Mutations in an antibody Fv modelled against ThiS

A binder at this site had to cover the largely hydrophobic side chains of a few β-strands while accommodating the polar and charged groups of the loops around them. The target was the thiamine biosynthesis protein ThiS from an unclassified Rheinheimera. All structures were computed, and each effect came from comparing a prediction model's interface scores, not from measurement.

Target sequence: MHGHQIIELTVNQQPFVIEAKATVAALLTAWSGEPDGQLKVAVALNQQVLPRKKWSTQQLQHQDELLIFNLVAGG

Starting design: VH: EVQLVESGGGLVQPGGSLRLSCAASEFTISEYMMSWVRQAPGKGLEWVSVISVDDLTAYADSVKGRFTISRDSSKNTLYLQMNSLRAEDTAVYYCARWGVEMTFAYWGQGTLVTVSS VL: DIQMTQPPSPLFASVGDRVTITCRASQSIGKFLAWYQQKPGKAPKLLIYKASTLQSGVPSRFSGSGSETEFTLTISSLQPDDFATYYCQQTYNAHATFGQGTKVEIK

Structure prediction before any mutation:
Amino acid sequence: MHGHQIIELTVNQQPFVIEAKATVAALLTAWSGEPDGQLKVAVALNQQVLPRKKWSTQQLQHQDELLIFNLVAGG
Amino acid sequence: EVQLVESGGGLVQPGGSLRLSCAASEFTISEYMMSWVRQAPGKGLEWVSVISVDDLTAYADSVKGRFTISRDSSKNTLYLQMNSLRAEDTAVYYCARWGVEMTFAYWGQGTLVTVSS
Amino acid sequence: DIQMTQPPSPLFASVGDRVTITCRASQSIGKFLAWYQQKPGKAPKLLIYKASTLQSGVPSRFSGSGSETEFTLTISSLQPDDFATYYCQQTYNAHATFGQGTKVEIK
Repeated sequence: MHGHQIIELTVNQQPFVIEAKATVAALLTAWSGEPDGQLKVAVALNQQVLPRKKWSTQQLQHQDELLIFNLVAGG
Repeated sequence: EVQLVESGGGLVQPGGSLRLSCAASEFTISEYMMSWVRQAPGKGLEWVSVISVDDLTAYADSVKGRFTISRDSSKNTLYLQMNSLRAEDTAVYYCARWGVEMTFAYWGQGTLVTVSS
Repeated sequence: DIQMTQPPSPLFASVGDRVTITCRASQSIGKFLAWYQQKPGKAPKLLIYKASTLQSGVPSRFSGSGSETEFTLTISSLQPDDFATYYCQQTYNAHATFGQGTKVEIK
């Protein structure tokens, strides 16, 4: 049971699963398919804006709410 | 209570420049996403620009290349530098703080910019 | 940019009427939709976010519904304080486009 513990959270109001102790940076890479350093997004974790400098250290928890907010018009 | 106070509006000729300021109180401006939203007389709301907590910026197509959003954390103040002004830039300019679910929950009173010969 | 379309203004109504204001998005935006009320000379006031969640302090006669591309704001029984202009805004991305507004005027 201990090799691949999974947590469930929401990303942009949709369910998302990821390994326990994953960082926000890891989630952003999995979610976008691109390295997080190239993303032009703002991130809020549990209604608090999370600056980019914290993405690689902020761990996610079960039932977290993540909003990923695109700064570039996607059309 | 959270307050946003815009200033720097006025009358300016086409092609001119103007800098708007928005002084924030009861919160630290660098911790929030901030926007400028404008409203031409008798018209609807138009988003102008945003600055993220990481200083990433975005602009409406109508102002891109002419307007620059910035902030000075030491003065707790947001700015909008407006260059190459046109008559269609005439509007009340609001400073707004992004809130829950990426909404505009807090607004200033607005400052009027009139671009006229 | 995501375009937000509201019906032509004004919408004439009487106190006590049920008023429905619609908003259409040019692409699916899920439930990333907010409604604002604005009175002359005042800044807009947030009424509803996430399409249907009532902002704190907003009277319960206001409600929102819809998802994807079609949204409605409903005032169940119009009060004198409700004569104002109503804007929808997509909250899907940072290019926070608004509808053109729907003004509710006394009939």

Numbering is sequential along each chain, and numbered residues without a heavy-chain or light-chain label belong to the target. Each candidate was made from, and compared with, the best design so far.

The first candidate changed heavy-chain glutamate 101, which hydrogen-bonded to Gln47, to glutamine. It was predicted to bind about as well and was not kept. The amide bonded to Glu65 instead, while heavy-chain Leu56 lost contact with Lys40. One polar partner had apparently been traded for another.

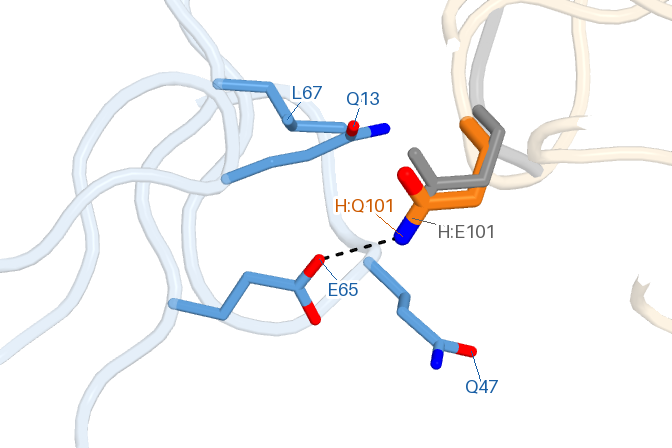
Heavy-chain glutamate 101 to glutamine near Gln47 and Glu65, with the old side chain gray, the new one orange and target residues blue. Throughout, dashed lines are the polar contacts of just the one model drawn; the text goes by what most predictions agree on, which may be fewer bonds.

Mutating that same Gln47 partner, heavy-chain glutamate 101, to valine gave a candidate that was inferior by the score. Valine only grazed Leu67 and cannot hydrogen-bond through its side chain, which suggested that this position needed polarity and reach.

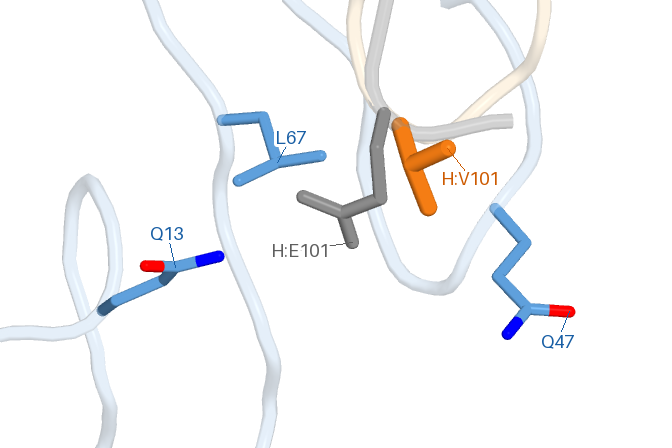
Heavy-chain glutamate 101 to valine, with Gln13, Gln47 and Leu67.

Next came heavy-chain methionine 102 to isoleucine and light-chain threonine 91 to proline. The methionine had packed against Phe69, which the threonine only brushed. Predicted binding was worse. Isoleucine made just slight contact with Leu67 and Phe69, and proline made none that persisted. Shorter reach or a constrained loop could have been responsible.

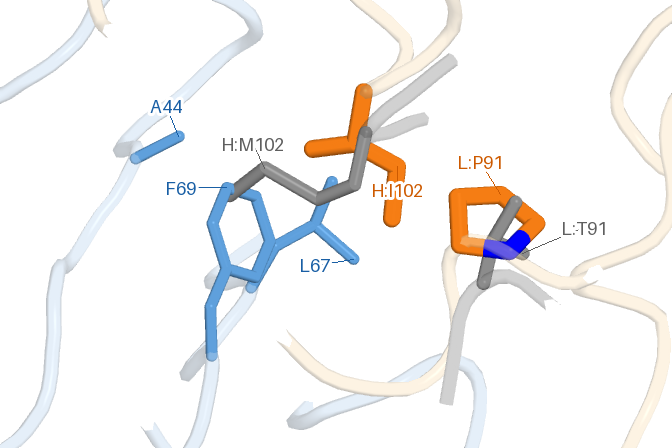
Heavy-chain methionine 102 to isoleucine and light-chain threonine 91 to proline, near Leu67 and Phe69.

Heavy-chain tryptophan 98, which lay against Phe69, was changed to tyrosine, together with heavy-chain glutamate 101 to glutamine at the Gln47 contact. This candidate was superior by the score, and both mutations were carried forward. Tyrosine still packed on Phe69, while glutamine bonded to Glu65 and met Gln47 through packing and a backbone hydrogen bond. Since glutamine alone had been neutral, the gain probably came from the smaller ring or from the combination.

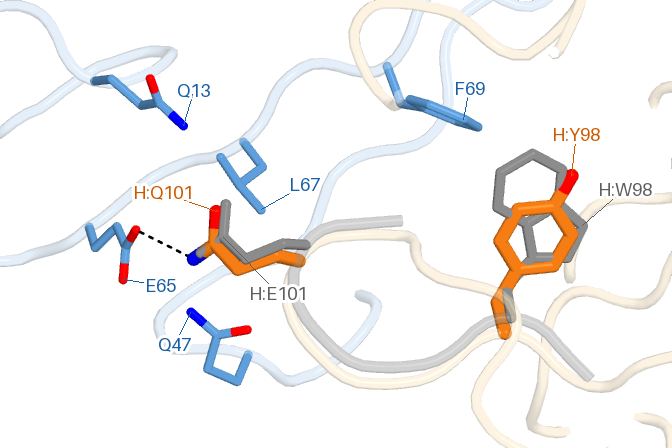
Heavy-chain tryptophan 98 to tyrosine and glutamate 101 to glutamine, with Gln47, Glu65 and Phe69.

Another candidate took heavy-chain methionine 102, resting on Phe69, to tryptophan. By the model it was more likely to bind, and it became the best design so far. The indole spread over Ala42, Val43, Ala44, Leu67 and Phe69, plausibly because the small alanines left room for a broad, flat ring. Heavy-chain Val100 gained contact with Gln47, and heavy-chain Gln101 exchanged its backbone bond to Gln47 for a hydrogen bond to Gln13.

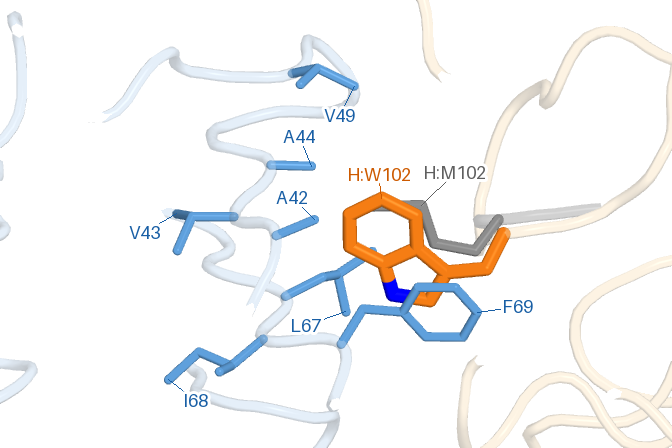
Heavy-chain methionine 102 to tryptophan, with Ala42, Val43, Ala44, Leu67 and Phe69.

Heavy-chain aspartate 54 to tyrosine was paired with light-chain phenylalanine 32 to threonine. The aspartate had touched Pro51 and Arg52 and hydrogen-bonded to the Arg52 backbone; the phenylalanine had covered Asn12, Gln13 and Leu67. The pair was far inferior by the score, and the model found no reliable binding arrangement. Losing either the polar anchor or the aromatic cover might explain this.

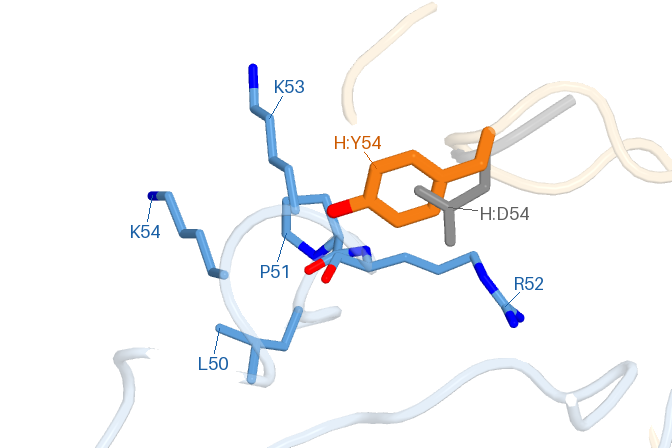
Heavy-chain aspartate 54 to tyrosine, overlaid on the earlier pose near Pro51 and Arg52.

Heavy-chain alanine 58, marginally in contact with Leu71, went to leucine, while light-chain phenylalanine 32, over Asn12, Gln13 and Leu67, went to glutamine. The candidate was predicted to bind worse. Leucine reached Val72 and Ala73, but glutamine held no stable contact, and light-chain Lys31 lost its backbone hydrogen bond to Gln13. The added packing seemingly could not offset the missing ring.

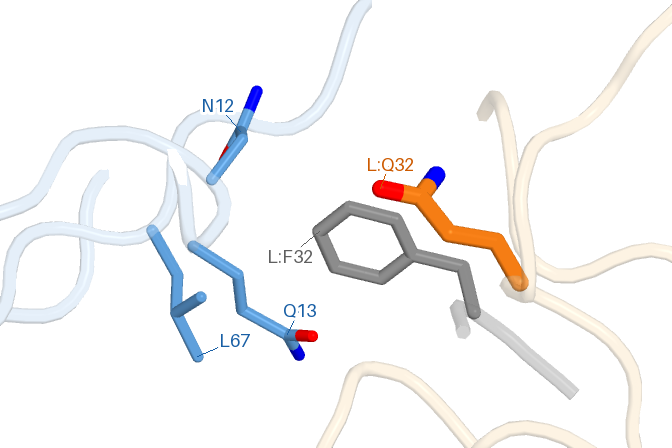
Light-chain phenylalanine 32 to glutamine, with Asn12, Gln13 and Leu67.

Two leucines were then introduced: heavy-chain methionine 33 to leucine, at a contact with Ala42 and Phe69, and heavy-chain valine 100 to leucine, at a contact with Gln47. Predicted binding improved, and both were retained. Heavy-chain Leu33 added Val49 to its partners, and heavy-chain Leu100 stayed against Gln47. A branched side chain may have filled the hydrophobic patch better, although neither mutation was tested alone.

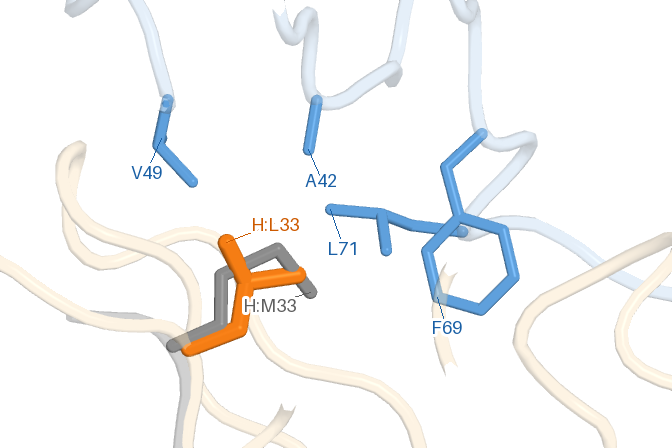
Heavy-chain methionine 33 to leucine, with Ala42, Val49, Phe69 and Leu71.

The following candidate combined heavy-chain tryptophan 102 to isoleucine with light-chain alanine 94 to tyrosine. The tryptophan had spanned the strand surface from Ala42 to Phe69, and the alanine had packed on Phe69 and Leu71 while pairing backbones with Asn70. The model judged binding far less likely and could not place the Fv with confidence. Isoleucine presumably left surface uncovered, and tyrosine may have crowded a close approach.

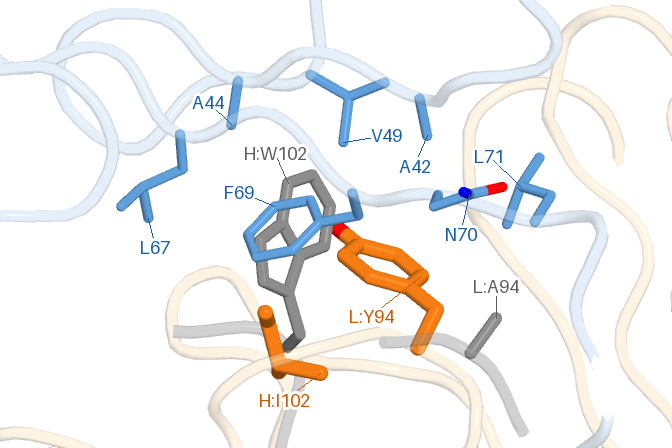
Heavy-chain tryptophan 102 to isoleucine and light-chain alanine 94 to tyrosine, near Ala42, Phe69, Asn70 and Leu71.

Heavy-chain serine 52 to tyrosine and light-chain lysine 50 to phenylalanine altered residues that had only skimmed the target, the former at Leu71 and the latter at Gln13 and Glu65. By the score, the result was much inferior. The Fv adopted a different pose, in which neither ring made lasting contact. The original arrangement perhaps lacked room for such bulk.

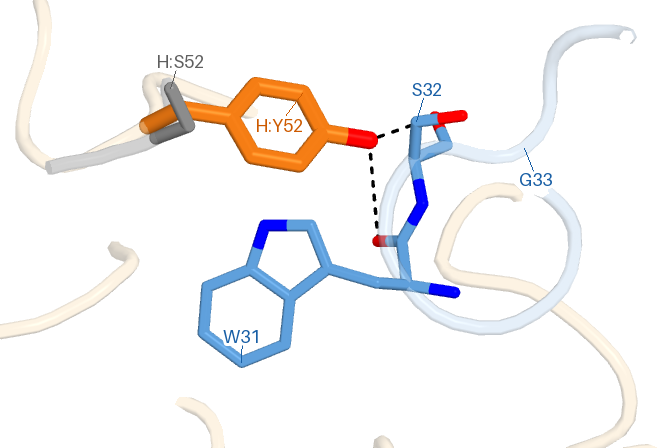
Heavy-chain serine 52 to tyrosine near target Trp31, Ser32 and Gly33, with the old binder overlaid on the new pose.

Heavy-chain leucine 33, against Ala42, Val49 and Phe69, was mutated to threonine, and light-chain phenylalanine 32, against Asn12, Gln13 and Leu67, to tyrosine. Binding was predicted to be far worse, and no dependable pose emerged. Threonine may have been too short and polar for its patch, though the tyrosine hydroxyl could also have interfered.

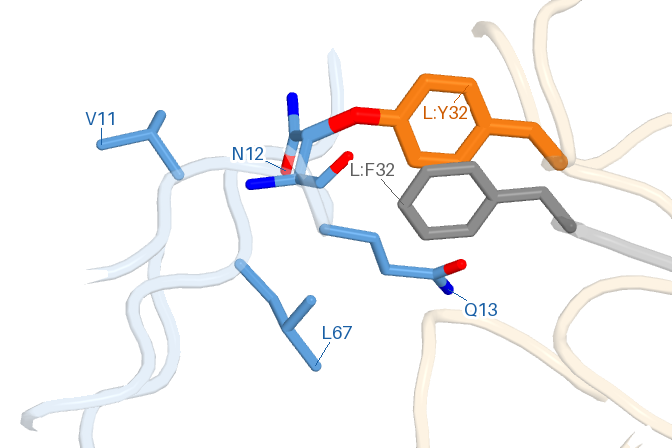
Light-chain phenylalanine 32 to tyrosine, with Val11, Asn12, Gln13 and Leu67.

Heavy-chain leucine 100 to proline changed a contact with Gln47, and the accompanying light-chain tyrosine 92 to tryptophan changed a glancing one with Phe69. The candidate was about equal by the score and was not adopted. Proline touched Gln47 only lightly and tryptophan remained at the fringe of Phe69, suggesting that neither side chain position contributed much.

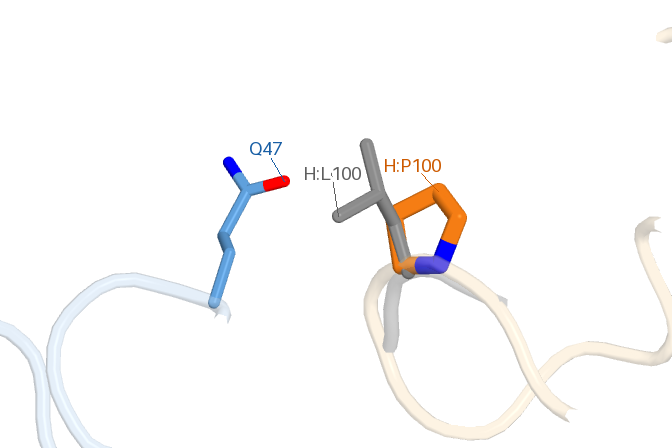
Heavy-chain leucine 100 to proline, beside Gln47.

Heavy-chain leucine 33 to phenylalanine, at the patch of Ala42, Val49 and Phe69, came with heavy-chain serine 52 to aspartate, at the edge of Leu71. This candidate was much less likely to bind, by the model, and its pose shifted. The new ring met Ala42, Val49 and Leu71 but not Phe69, and the aspartate found no steady partner. Heavy-chain Leu100 reached Phe69 and heavy-chain Trp102 reached Asn70, but heavy-chain Tyr98 left Phe69 and heavy-chain Leu56 left Lys40 and Leu71. Excess bulk or an unpaired charge may have displaced the interface.

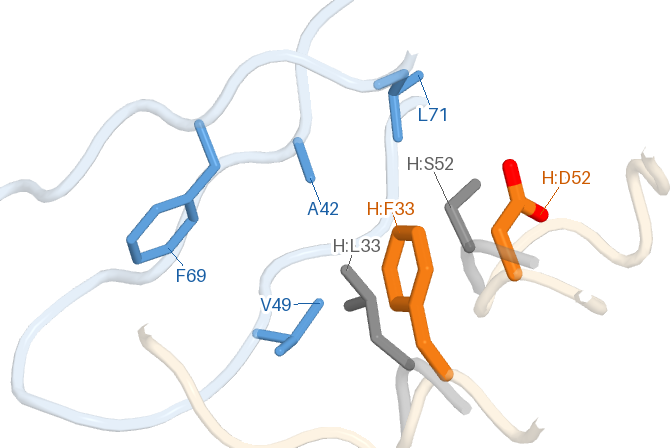
Heavy-chain leucine 33 to phenylalanine and serine 52 to aspartate, with Ala42, Val49, Phe69 and Leu71.

Neighbors were changed together in heavy-chain valine 53 to asparagine and heavy-chain aspartate 54 to tryptophan. The valine had packed on Val49 and Pro51, and the aspartate had lain against Pro51 and bonded to the Arg52 backbone. Predicted binding fell sharply, leaving the pose uncertain. Both candidates with a ring in place of this aspartate had fared similarly, consistent with a need for a small hydrogen-bond acceptor, but each carried a second mutation.

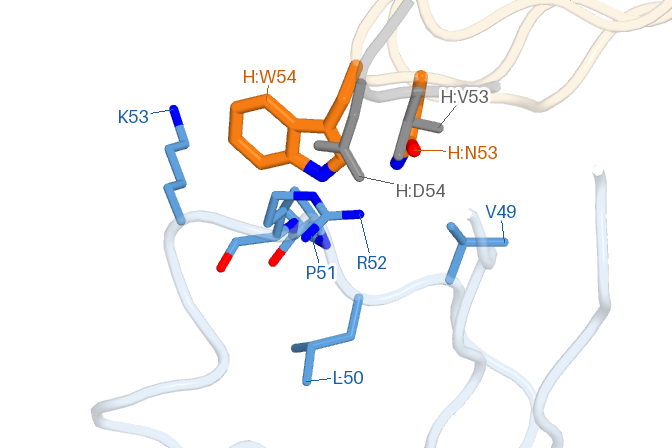
Heavy-chain valine 53 to asparagine and aspartate 54 to tryptophan, overlaid on the earlier pose near Val49, Pro51 and Arg52.

Light-chain threonine 91 to isoleucine and light-chain tyrosine 92 to leucine replaced residues that scarcely reached Phe69. The candidate was inferior by the score. Both stayed peripheral, with leucine also grazing Ile68 and Asn70, while light-chain Lys31 lost its backbone bond to Gln13. The mutated residues' own contacts did not explain the decline.

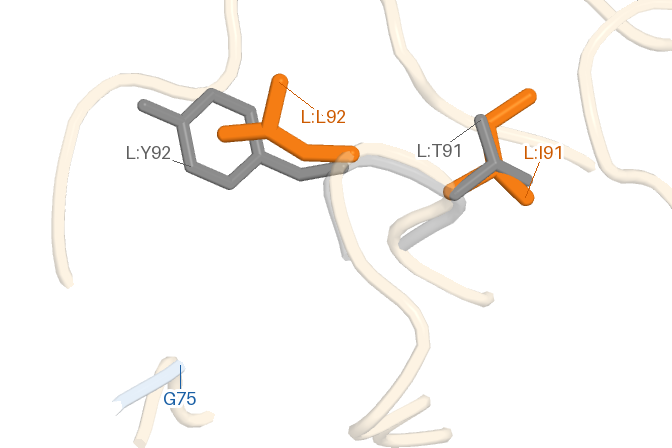
Light-chain threonine 91 to isoleucine and tyrosine 92 to leucine, with Gly75.

Heavy-chain leucine 33, on Ala42, Val49 and Phe69, was changed to arginine, alongside light-chain lysine 31 to glycine at the backbone bond with Gln13. The model predicted far worse binding and settled on no convincing pose. Burying a charge on that hydrophobic patch would probably be costly, and glycine may have loosened the light-chain loop.

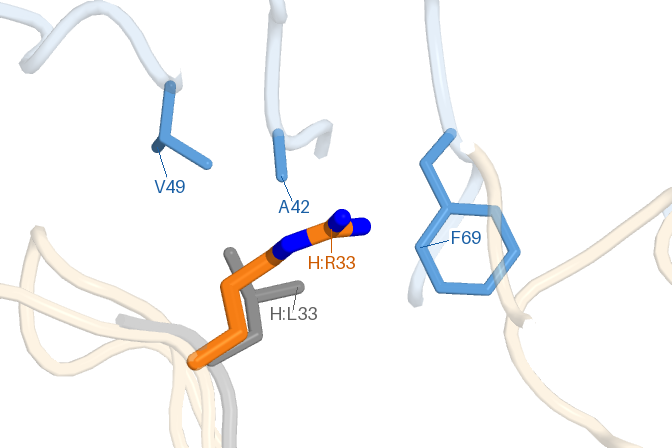
Heavy-chain leucine 33 to arginine, overlaid on the earlier pose near Ala42, Val49 and Phe69.

Light-chain alanine 94, which packed on Phe69 and Leu71 and shared a backbone hydrogen bond with Asn70, was mutated to proline alone. The model rated this candidate far less likely to bind and gave no trustworthy pose. Proline lacks an amide hydrogen and restricts the backbone, either of which could have disrupted the pairing with Asn70.

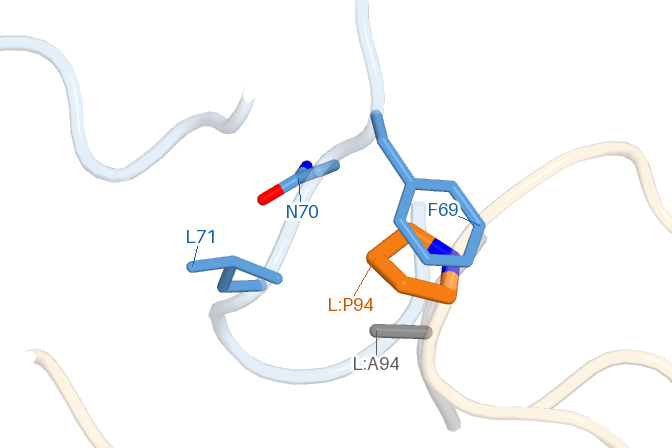
Light-chain alanine 94 to proline, overlaid on the earlier pose near Phe69, Asn70 and Leu71.

The best design overall carried five heavy-chain mutations: methionine 33 to leucine, tryptophan 98 to tyrosine, valine 100 to leucine, glutamate 101 to glutamine and methionine 102 to tryptophan. It was far superior to the starting design by the score, and its interface was predicted with confidence.

Final design: VH: EVQLVESGGGLVQPGGSLRLSCAASEFTISEYLMSWVRQAPGKGLEWVSVISVDDLTAYADSVKGRFTISRDSSKNTLYLQMNSLRAEDTAVYYCARYGLQWTFAYWGQGTLVTVSS VL: DIQMTQPPSPLFASVGDRVTITCRASQSIGKFLAWYQQKPGKAPKLLIYKASTLQSGVPSRFSGSGSETEFTLTISSLQPDDFATYYCQQTYNAHATFGQGTKVEIK

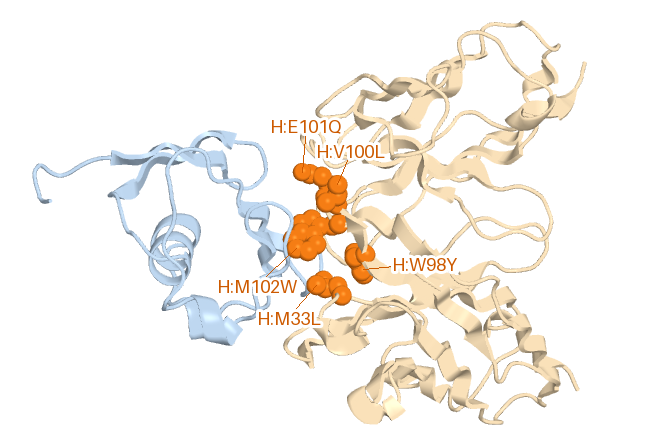
The final complex, with the target pale blue, the binder pale orange and side chains differing from the start as orange spheres.

The predictions favored hydrophobic cover centered on Phe69: a broad aromatic at heavy-chain 102, tyrosine at heavy-chain 98 and a medium aliphatic at heavy-chain 33. Around this core, they favored a long polar side chain at heavy-chain 101 for Gln13 and Glu65, and a small residue at light-chain 94 free to pair with the Asn70 backbone. Less directly, they supported keeping heavy-chain Val53 and Asp54 against Pro51 and Arg52, light-chain Phe32 over Asn12, Gln13 and Leu67, and the backbone bond from light-chain Lys31 to Gln13. They disfavored valine at heavy-chain 101 and proline at light-chain 94. On the weaker evidence of paired mutations, they also disfavored isoleucine at heavy-chain 102, polar, charged or aromatic residues at heavy-chain 33, bulk or charge at heavy-chain 52, and large rings at heavy-chain 54 or light-chain 94.